# Engineering a nanobody against quinol monooxygenase YgiN

The target was quinol monooxygenase YgiN from Rhizobium. The site addressed by the binder, a nanobody, combined a helical surface with neighbouring strands and a loop.

Target sequence: MLIAIVDFIVAPESRDAVVARLLQDSKAIRAMEGNLAFSPYVDPVDEKAVRVWHEWRDVEHFRAYTASEIFKQLGLVLRPLMKAPPVSRRMMSEVLETVA

Starting nanobody sequence: EVQLLESGGGEVQPGGSLRLSCAASGFTLSDYDMHWYRQAPGKQREWVSTIYYDGGIMYAESVKGRFTISRDNAKNTLYLQMSSLRAEDTAVYYCARSDDWINIADVWGQGTLVTVKP

Folding the sequences together gives this model.
């Protein structure tokens, strides 16, 4: 499974709008083939920080997402609000254990 | 076949200027987001500047007002004009290409060394 973590910085006054747009798109992204998770998060201390956690079955499904119209349109909205290009880390992983 | 080649690095005195070039081959530079990064000895690679495919430009705070990113689409070449250079600007400078807005570079140059002598 692929896990991607995207971190970026926005002006504090823009963060709610950024999270709202990510939430708006998250339903459609979660419906895409091979998506296992897609969630925005905020840092409780750094009011400028936004993180997106997303999981995909494999690299192929992830690349289909980054080639999608929804991904491109999301970028057109978010990019002007960012203070620097986002940092994305992409990891191949497997779940060792789930404890509930 | 897809390549980036930096040039224009060298030694310079504090307060001096250099222009770095990055020649792209195997792709049309203006179809992609293009970046400059730098890496000082013993440090992590750090983002410097970006020019997006649509022409939008961003700079790291540490270089804003001193560095200018530009491109020449007819020559398929990316530039970084550096002025008011400081000792902390000493690094290997890399150009990079990305094909998405989350800025994961898929092509890197080999780098060009900039040394600002104390």
């Amino acid at each position: 499974m692929l896990i991607a973590i995207v971190d970026f910085i926005v002006a504090p006054e823009s963060r709610d709008a950024v999270v709202a747009r990510l939430l708006q798109d998250s339903k459609a992204i979660r419906a895409m083939e091979g998506n296992l998770a897609f969630s925005p998060y905020v840092d409780p201390v750094d009011e400028k920080a936004v993180r997106v956690w997303h999981e995909w079955r494999d690299v192929e499904h992830f690349r289909a997402y980054t080639a999608s119209e929804i991904f491109k349109q999301l970028g057109l909205v978010l990019r002007p609000l960012m203070k620097a290009p986002p940092v994305s880390r992409r990891m191949m992983s497997e779940v060792l254990e789930t404890v509930a | 076949e897809v390549q980036l080649l930096e040039s224009g690095g060298g030694e310079v005195q504090p307060g001096g200027s250099l222009r770095l070039s990055c020649a792209a081959s195997g792709f049309t530079l203006s179809d992609y987001d293009m970046h400059w990064y730098r890496q000082a000895p013993g440090k992590q690679r750090e983002w410097v500047s970006t020019i997006y495919y649509d022409g939008g430009i961003m700079y790291a705070e540490s270089v804003k007002g001193r560095f200018t990113i530009s491109r020449d689409n007819a020559k398929n070449t990316l530039y970084l004009q550096m002025s008011s250079l400081r000792a902390e600007d000493t690094a290997v400078y890399y150009c990079a290409r990305s094909d998405d807005w989350i800025n994961i570079a898929d092509v890197w140059g080999q780098g060009t060394l900039v040394t600002v002598k104390p």

All structures and binding outcomes described here were computed rather than measured. Residues are numbered sequentially along each chain, not by an antibody scheme.

The target's helical surface presented hydrophobic F71, L74 and L78 beside charged R79. A loop from M82 to P86 led into a strand bearing S88 and R90. In the starting model, the nanobody's CDR3 loop lay against both helix and strand, CDR1 and CDR2 met target R79, and framework W47 rested on target A84 and P85. Each trial was made from, and compared with, the best design so far, called the reference.

## Trial 1: N103->A

Binder N103, in CDR3, packed against target P85. The N103->A variant was predicted to bind more avidly than the starting design and became the reference.

A103 only grazed target R90, but neighbouring binder I102 gained a backbone hydrogen bond to target S88. The smaller side chain may have let CDR3 settle against the strand.

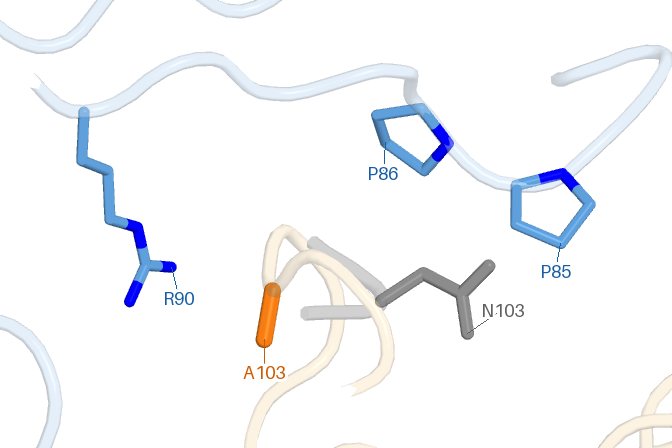
Close-up of N103->A, with the old side chain in gray, the new one in orange, and target P85, P86 and R90 in blue. These views use one predicted model apiece and draw its polar contacts as dashes; the text follows the consensus of the predictions, so the two can differ.

## Trial 2: D100->N/I102->V

In the reference, CDR3 residue D100 touched target F71 and formed a salt bridge with R90. Binder I102 contacted target V6, F71 and P86, besides bonding to S88. Following D100->N/I102->V, the complex was predicted to be less stable, and both mutations were dropped.

N100 kept F71 but lost the salt bridge. V102 lost V6, and its backbone hydrogen bond moved to R90. Either the missing charge or the shorter side chain could have been responsible.

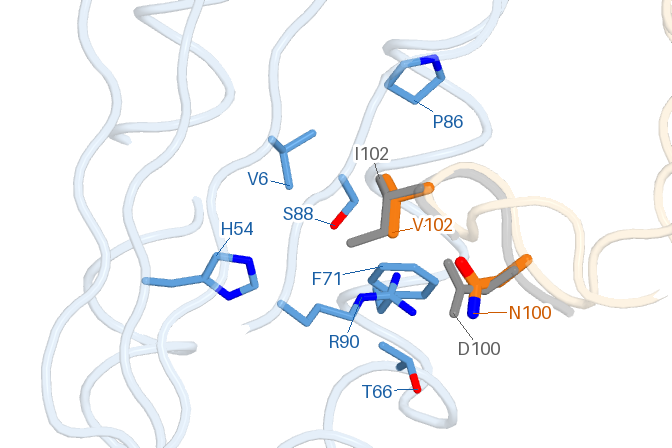
D100->N/I102->V, shown with target residues including V6, F71, S88 and R90.

## Trial 3: I102->L

Binder I102, lying against target V6, F71 and P86, was exchanged for its isomer leucine. The mutation made the nanobody a worse predicted binder, so isoleucine stayed.

L102 kept the same partners and the S88 hydrogen bond, but binder W101 lost contact with target P86. Moving the side chain's branch point may have disturbed the fit of its neighbour.

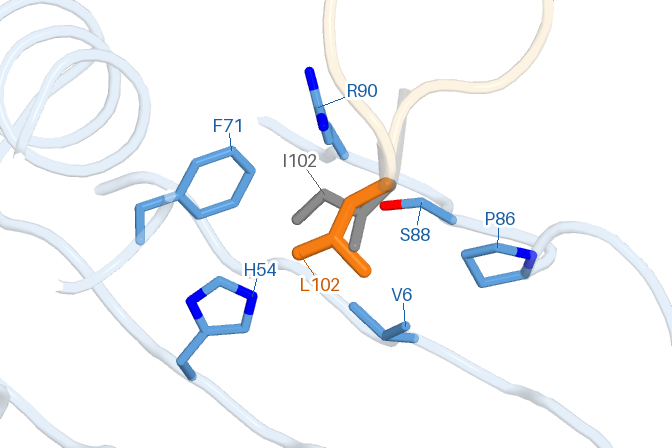
I102->L, shown with target residues including V6, F71, P86 and S88.

## Trial 4: Y52->I

Binder Y52, in CDR2, lay against target R79. With Y52->I in place, predicted binding fell sharply, and the reference was retained.

The variant could not be placed reliably on the target, so its contacts were unknown. An aromatic ring can stack against arginine's flat, positively charged end, an interaction that isoleucine cannot reproduce and that may have mattered here.

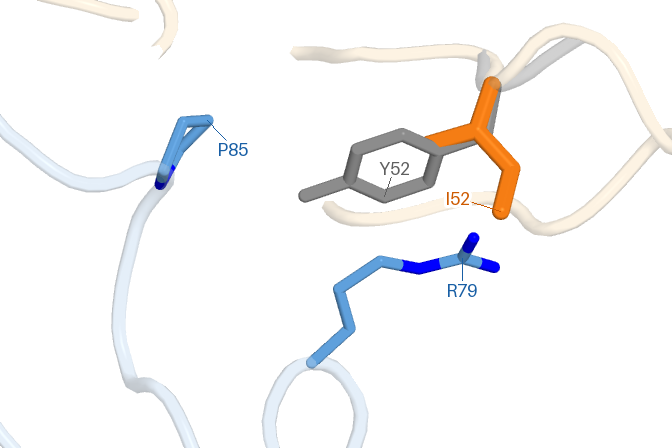
Y52->I, laid onto the earlier design's pose beside target R79 and P85.

## Trial 5: H35->F

Binder H35, in CDR1, made only glancing contact with target P85. The H35->F change seemed to hurt predicted binding and was not kept.

F35 packed against P85, but binder W101 lost target L78, and binder I102 lost its hydrogen bond to target S88. The larger ring apparently gained a local contact at the expense of CDR3.

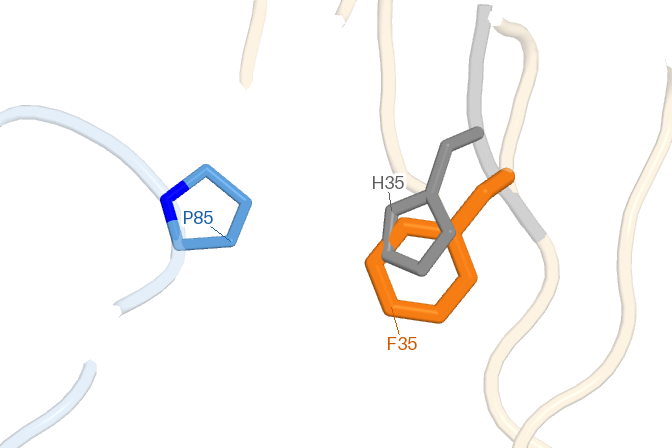
H35->F, shown with target P85.

## Trial 6: D54->S/G56->N

In CDR2, D54 formed a salt bridge with target R79, while G56 just brushed the same arginine. D54->S/G56->N was flagged in the predictions as probably far looser than the reference and was discarded.

No dependable binding arrangement emerged. Serine cannot supply aspartate's negative charge, which offered a plausible explanation, although the added side chain at position 56 could also have contributed.

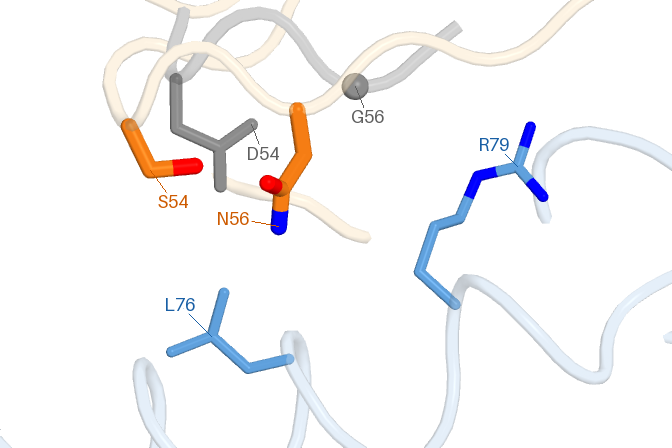
D54->S/G56->N, shown with target L76 and R79.

## Trial 7: G56->H/D100->I

Binder G56 lay at the edge of target R79, and binder D100 touched target F71 while pairing with R90. The G56->H/D100->I variant was expected to bind far less avidly than the reference, which stood.

The model left the nanobody's position uncertain. Histidine may have crowded CDR2, or isoleucine may have upset CDR3 by replacing a charge with a branched hydrocarbon. The trial could not separate these effects.

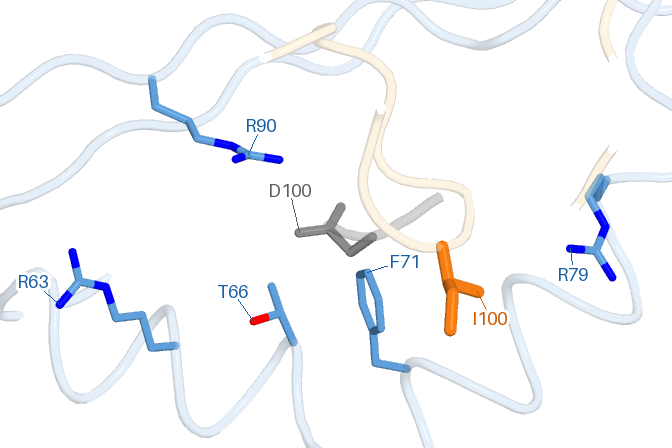
The D100->I mutation, shown with target residues including T66, F71 and R90.

## Trial 8: I102->R

Binder I102 sat among target V6, F71 and P86. Following I102->R, the computed complex was far less stable, and the mutation was rejected.

The new contacts could not be assigned with confidence. All three of those target side chains are nonpolar, so the patch probably offered little compensation for stripping water from a long, charged arginine.

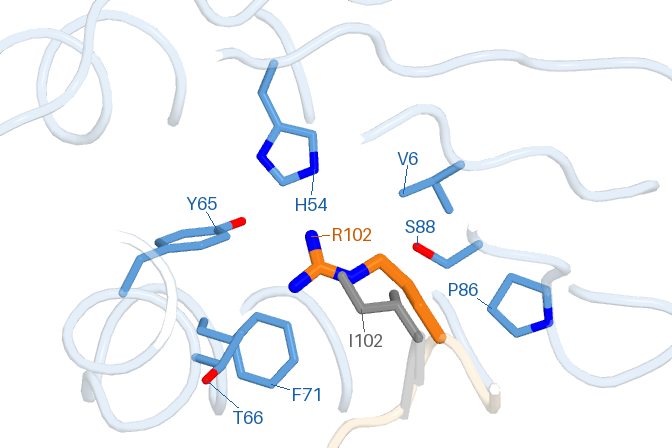
I102->R, shown with target residues including V6, F71 and P86.

## Trial 9: W101->M

W101, in CDR3, hydrogen-bonded to the backbone of target F71 and packed against F71, L74, G75, L78, R79, M82 and P86. W101->M made the nanobody a much worse predicted binder, so tryptophan remained.

The variant had no well-defined placement. Methionine is hydrophobic but lacks both the broad ring and the NH donor of tryptophan, suggesting that hydrophobicity alone was insufficient here.

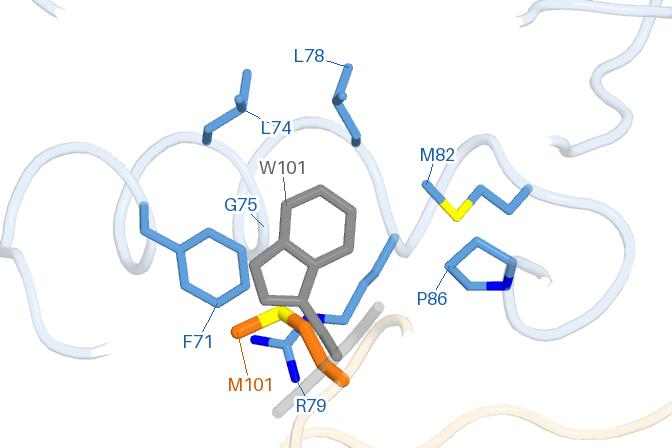
W101->M, shown with target F71, L74, G75, L78, R79, M82 and P86.

## Trial 10: G56->I/W101->Q

Binder G56 scarcely reached target R79, whereas binder W101 spread across the helix from target F71 to R79. With G56->I/W101->Q in place, predicted binding fell steeply, and neither mutation was carried forward.

No trustworthy structure resulted. Glutamine can donate a hydrogen bond but cannot cover a nonpolar surface as tryptophan does. That loss was a likely cause, given trial 9, although a cost from I56 could not be excluded.

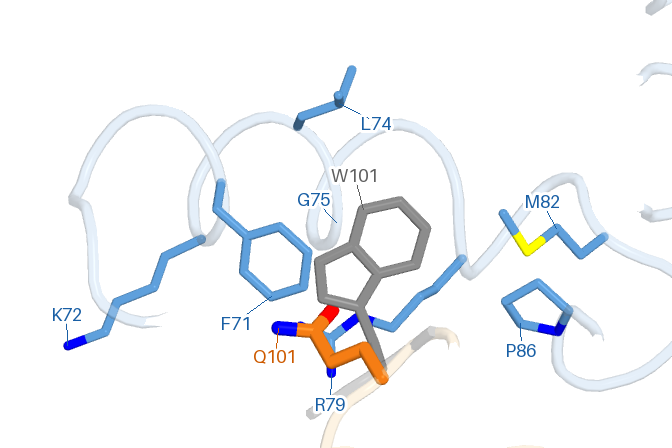
The W101->Q mutation, shown with target residues including F71, L74, G75 and M82.

## Trial 11: Y59->L

Binder Y59, in CDR2, made marginal contact with target K83. The Y59->L change appeared to weaken modelled binding, leaving the reference unchanged.

L59 had no persistent contact with the target. Losing so faint an interaction did not readily explain the result.

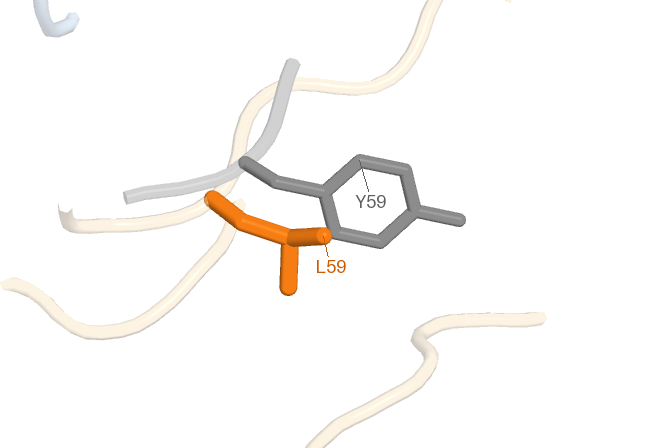
Close-up of Y59->L, with no target residue near enough to be drawn.

## Trial 12: D99->W

Binder D99, in CDR3, only skimmed target R63. The prediction marked D99->W as probably much looser than the reference, and it was set aside.

The variant's binding geometry was unresolved. Tryptophan's bulk may have distorted CDR3, or aspartate may have supported the loop in ways that its slight target contact did not reveal.

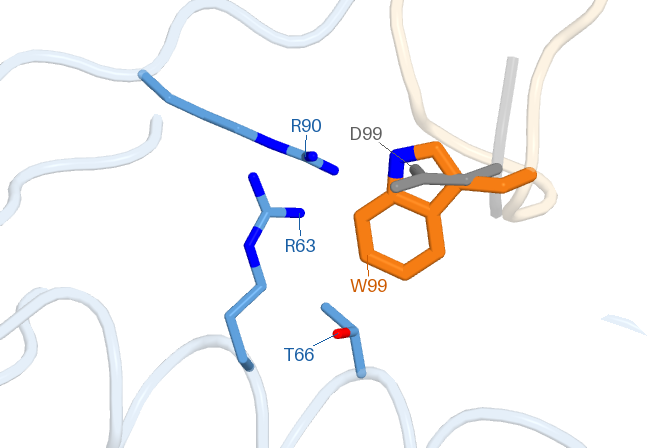
D99->W, shown with target R63, T66 and R90.

## Trial 13: D100->G

Binder D100, which touched target F71 and paired with R90, was this time mutated alone. The D100->G variant was predicted to bind far less avidly than the reference and was not adopted.

There was no reliable model of the new interface. Glycine removes the side chain and frees the backbone, so lost packing, lost charge and a more mobile CDR3 were all possible causes.

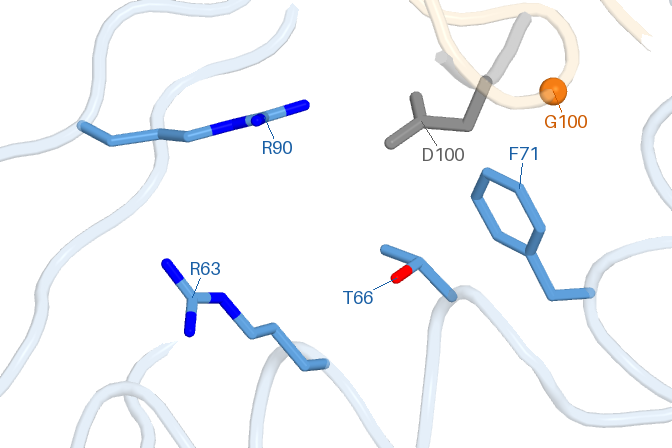
D100->G, shown with target R63, T66, F71 and R90.

## Trial 14: G56->A/I104->V

Binder G56 lightly touched target R79, and I104, in CDR3, rested on target S88. Following G56->A/I104->V, the complex was predicted to be more stable. Both mutations joined N103->A in the new reference.

A56 still only brushed R79, and V104 still rested on S88. The contacts therefore did not explain the gain, and neither mutation could be credited alone. Position 56 evidently did not require glycine.

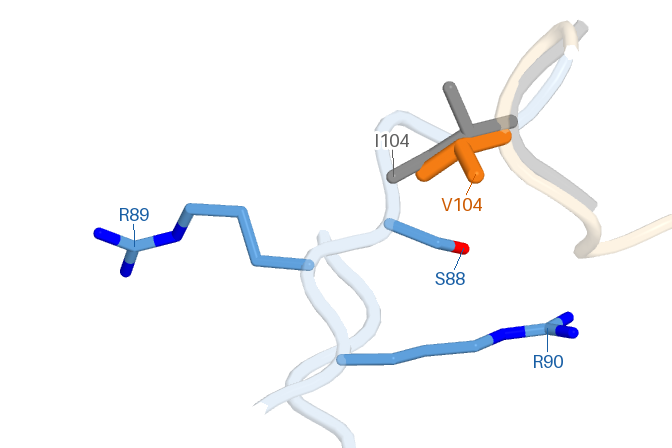
The I104->V mutation, shown with target S88, R89 and R90.

## Trial 15: A105->I

Binder A105, in CDR3, had no consistent contact with the target. A105->I made the nanobody bind worse in the prediction, so alanine was kept.

I105 also found no lasting partner. Binder A103 gained packing against target P85, while binder I102 traded its backbone hydrogen bond to target S88 for simple packing. The added bulk may have shifted the loop, with the new contacts failing to repay the lost bond.

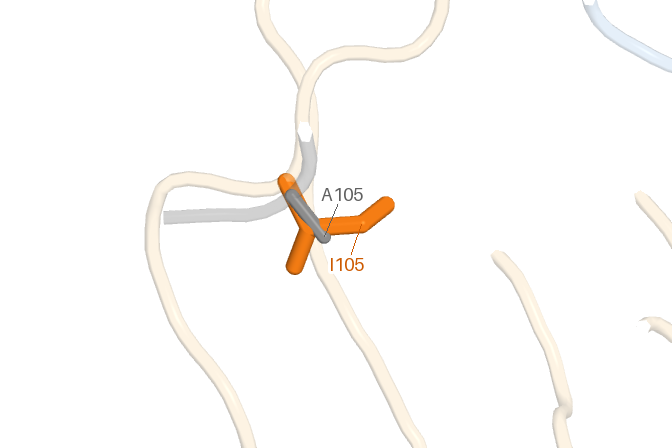
Close-up of A105->I, with no target residue close enough to appear.

## Trial 16: Y52->E

Binder Y52, packed against target R79, was replaced by glutamate. With Y52->E in place, expected binding dropped greatly, and the reference held.

Although glutamate could in principle pair with arginine, no convincing complex emerged. Together with trial 4, this suggested that the position favored an aromatic ring over either aliphatic bulk or a complementary charge.

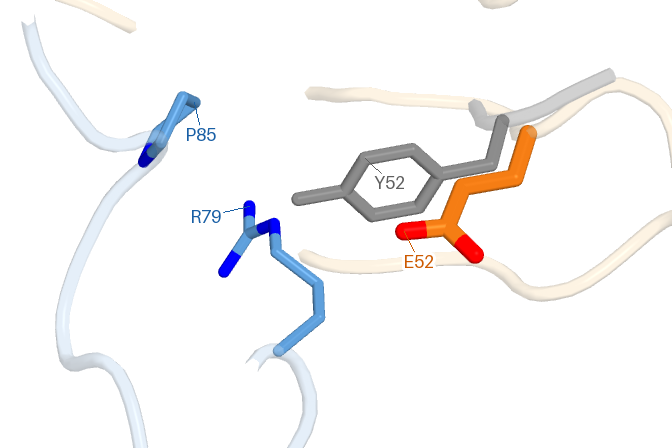
Y52->E, shown with target R79 and P85.

## Trial 17: V104->N

Binder V104, introduced in trial 14, lay against target S88. The V104->N change seemed to help predicted binding, and the variant became the reference.

N104 kept that packing and added a hydrogen bond to the S88 backbone. Elsewhere, binder M58 lost contact with target A84, and binder I102 with target P86. Asparagine's amide suits the exposed backbone of a strand, and the new bond probably outweighed those losses.

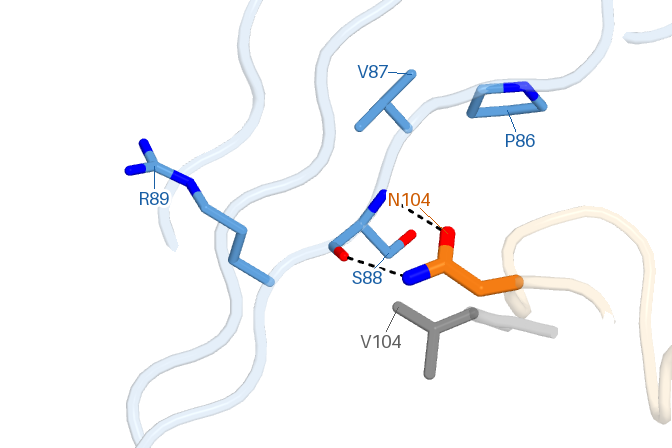
V104->N, shown with target P86, V87, S88 and R89.

## The final design

The best design overall came from trial 17 and carried G56->A/N103->A/I104->N relative to the start. It was predicted to bind far better than the starting nanobody, and its interface was modelled with confidence.

Final nanobody sequence: EVQLLESGGGEVQPGGSLRLSCAASGFTLSDYDMHWYRQAPGKQREWVSTIYYDGAIMYAESVKGRFTISRDNAKNTLYLQMSSLRAEDTAVYYCARSDDWIANADVWGQGTLVTVKP

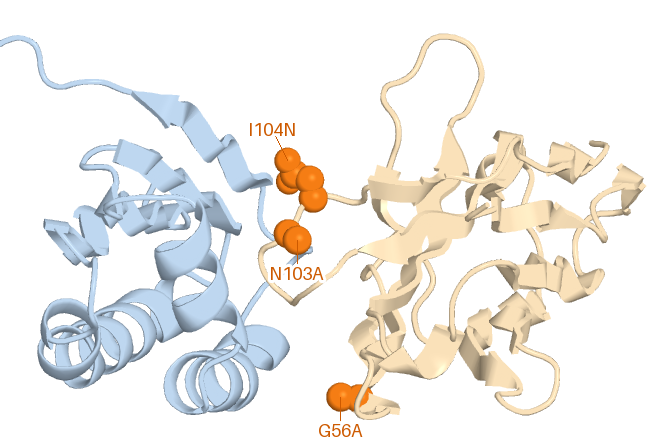
The whole final complex, with the target in pale blue, the binder in pale orange and side chains that differ from the start as orange spheres.

## What this target wants from a binder

The predictions favored a closely fitted hydrophobic centre in CDR3, with tryptophan at 101 along the target's F71 helix and isoleucine at 102 against target V6 and F71. Beside these, they favored a small alanine at 103 and a hydrogen-bonding asparagine at 104, so that both I102 and N104 bonded to target S88. Aspartate remained preferred at binder position 100, although the final model showed it packing against F71 without the earlier salt bridge.

Around target R79, the favored design offered aromatic Y52 and acidic D54, supported by M58, with alanine accommodated at 56. Binder W47 covered target A84 and P85 but was never varied.

The predictions disfavored replacing the binder's rings at 52 and 101, placing arginine or even leucine at 102, and removing the side chain at 100. They also disfavored leucine at 59 and the bulkier residues tried at 35, 99 and 105. Extra packing brought no predicted benefit when the hydrogen bond between binder I102 and target S88 was lost along the way.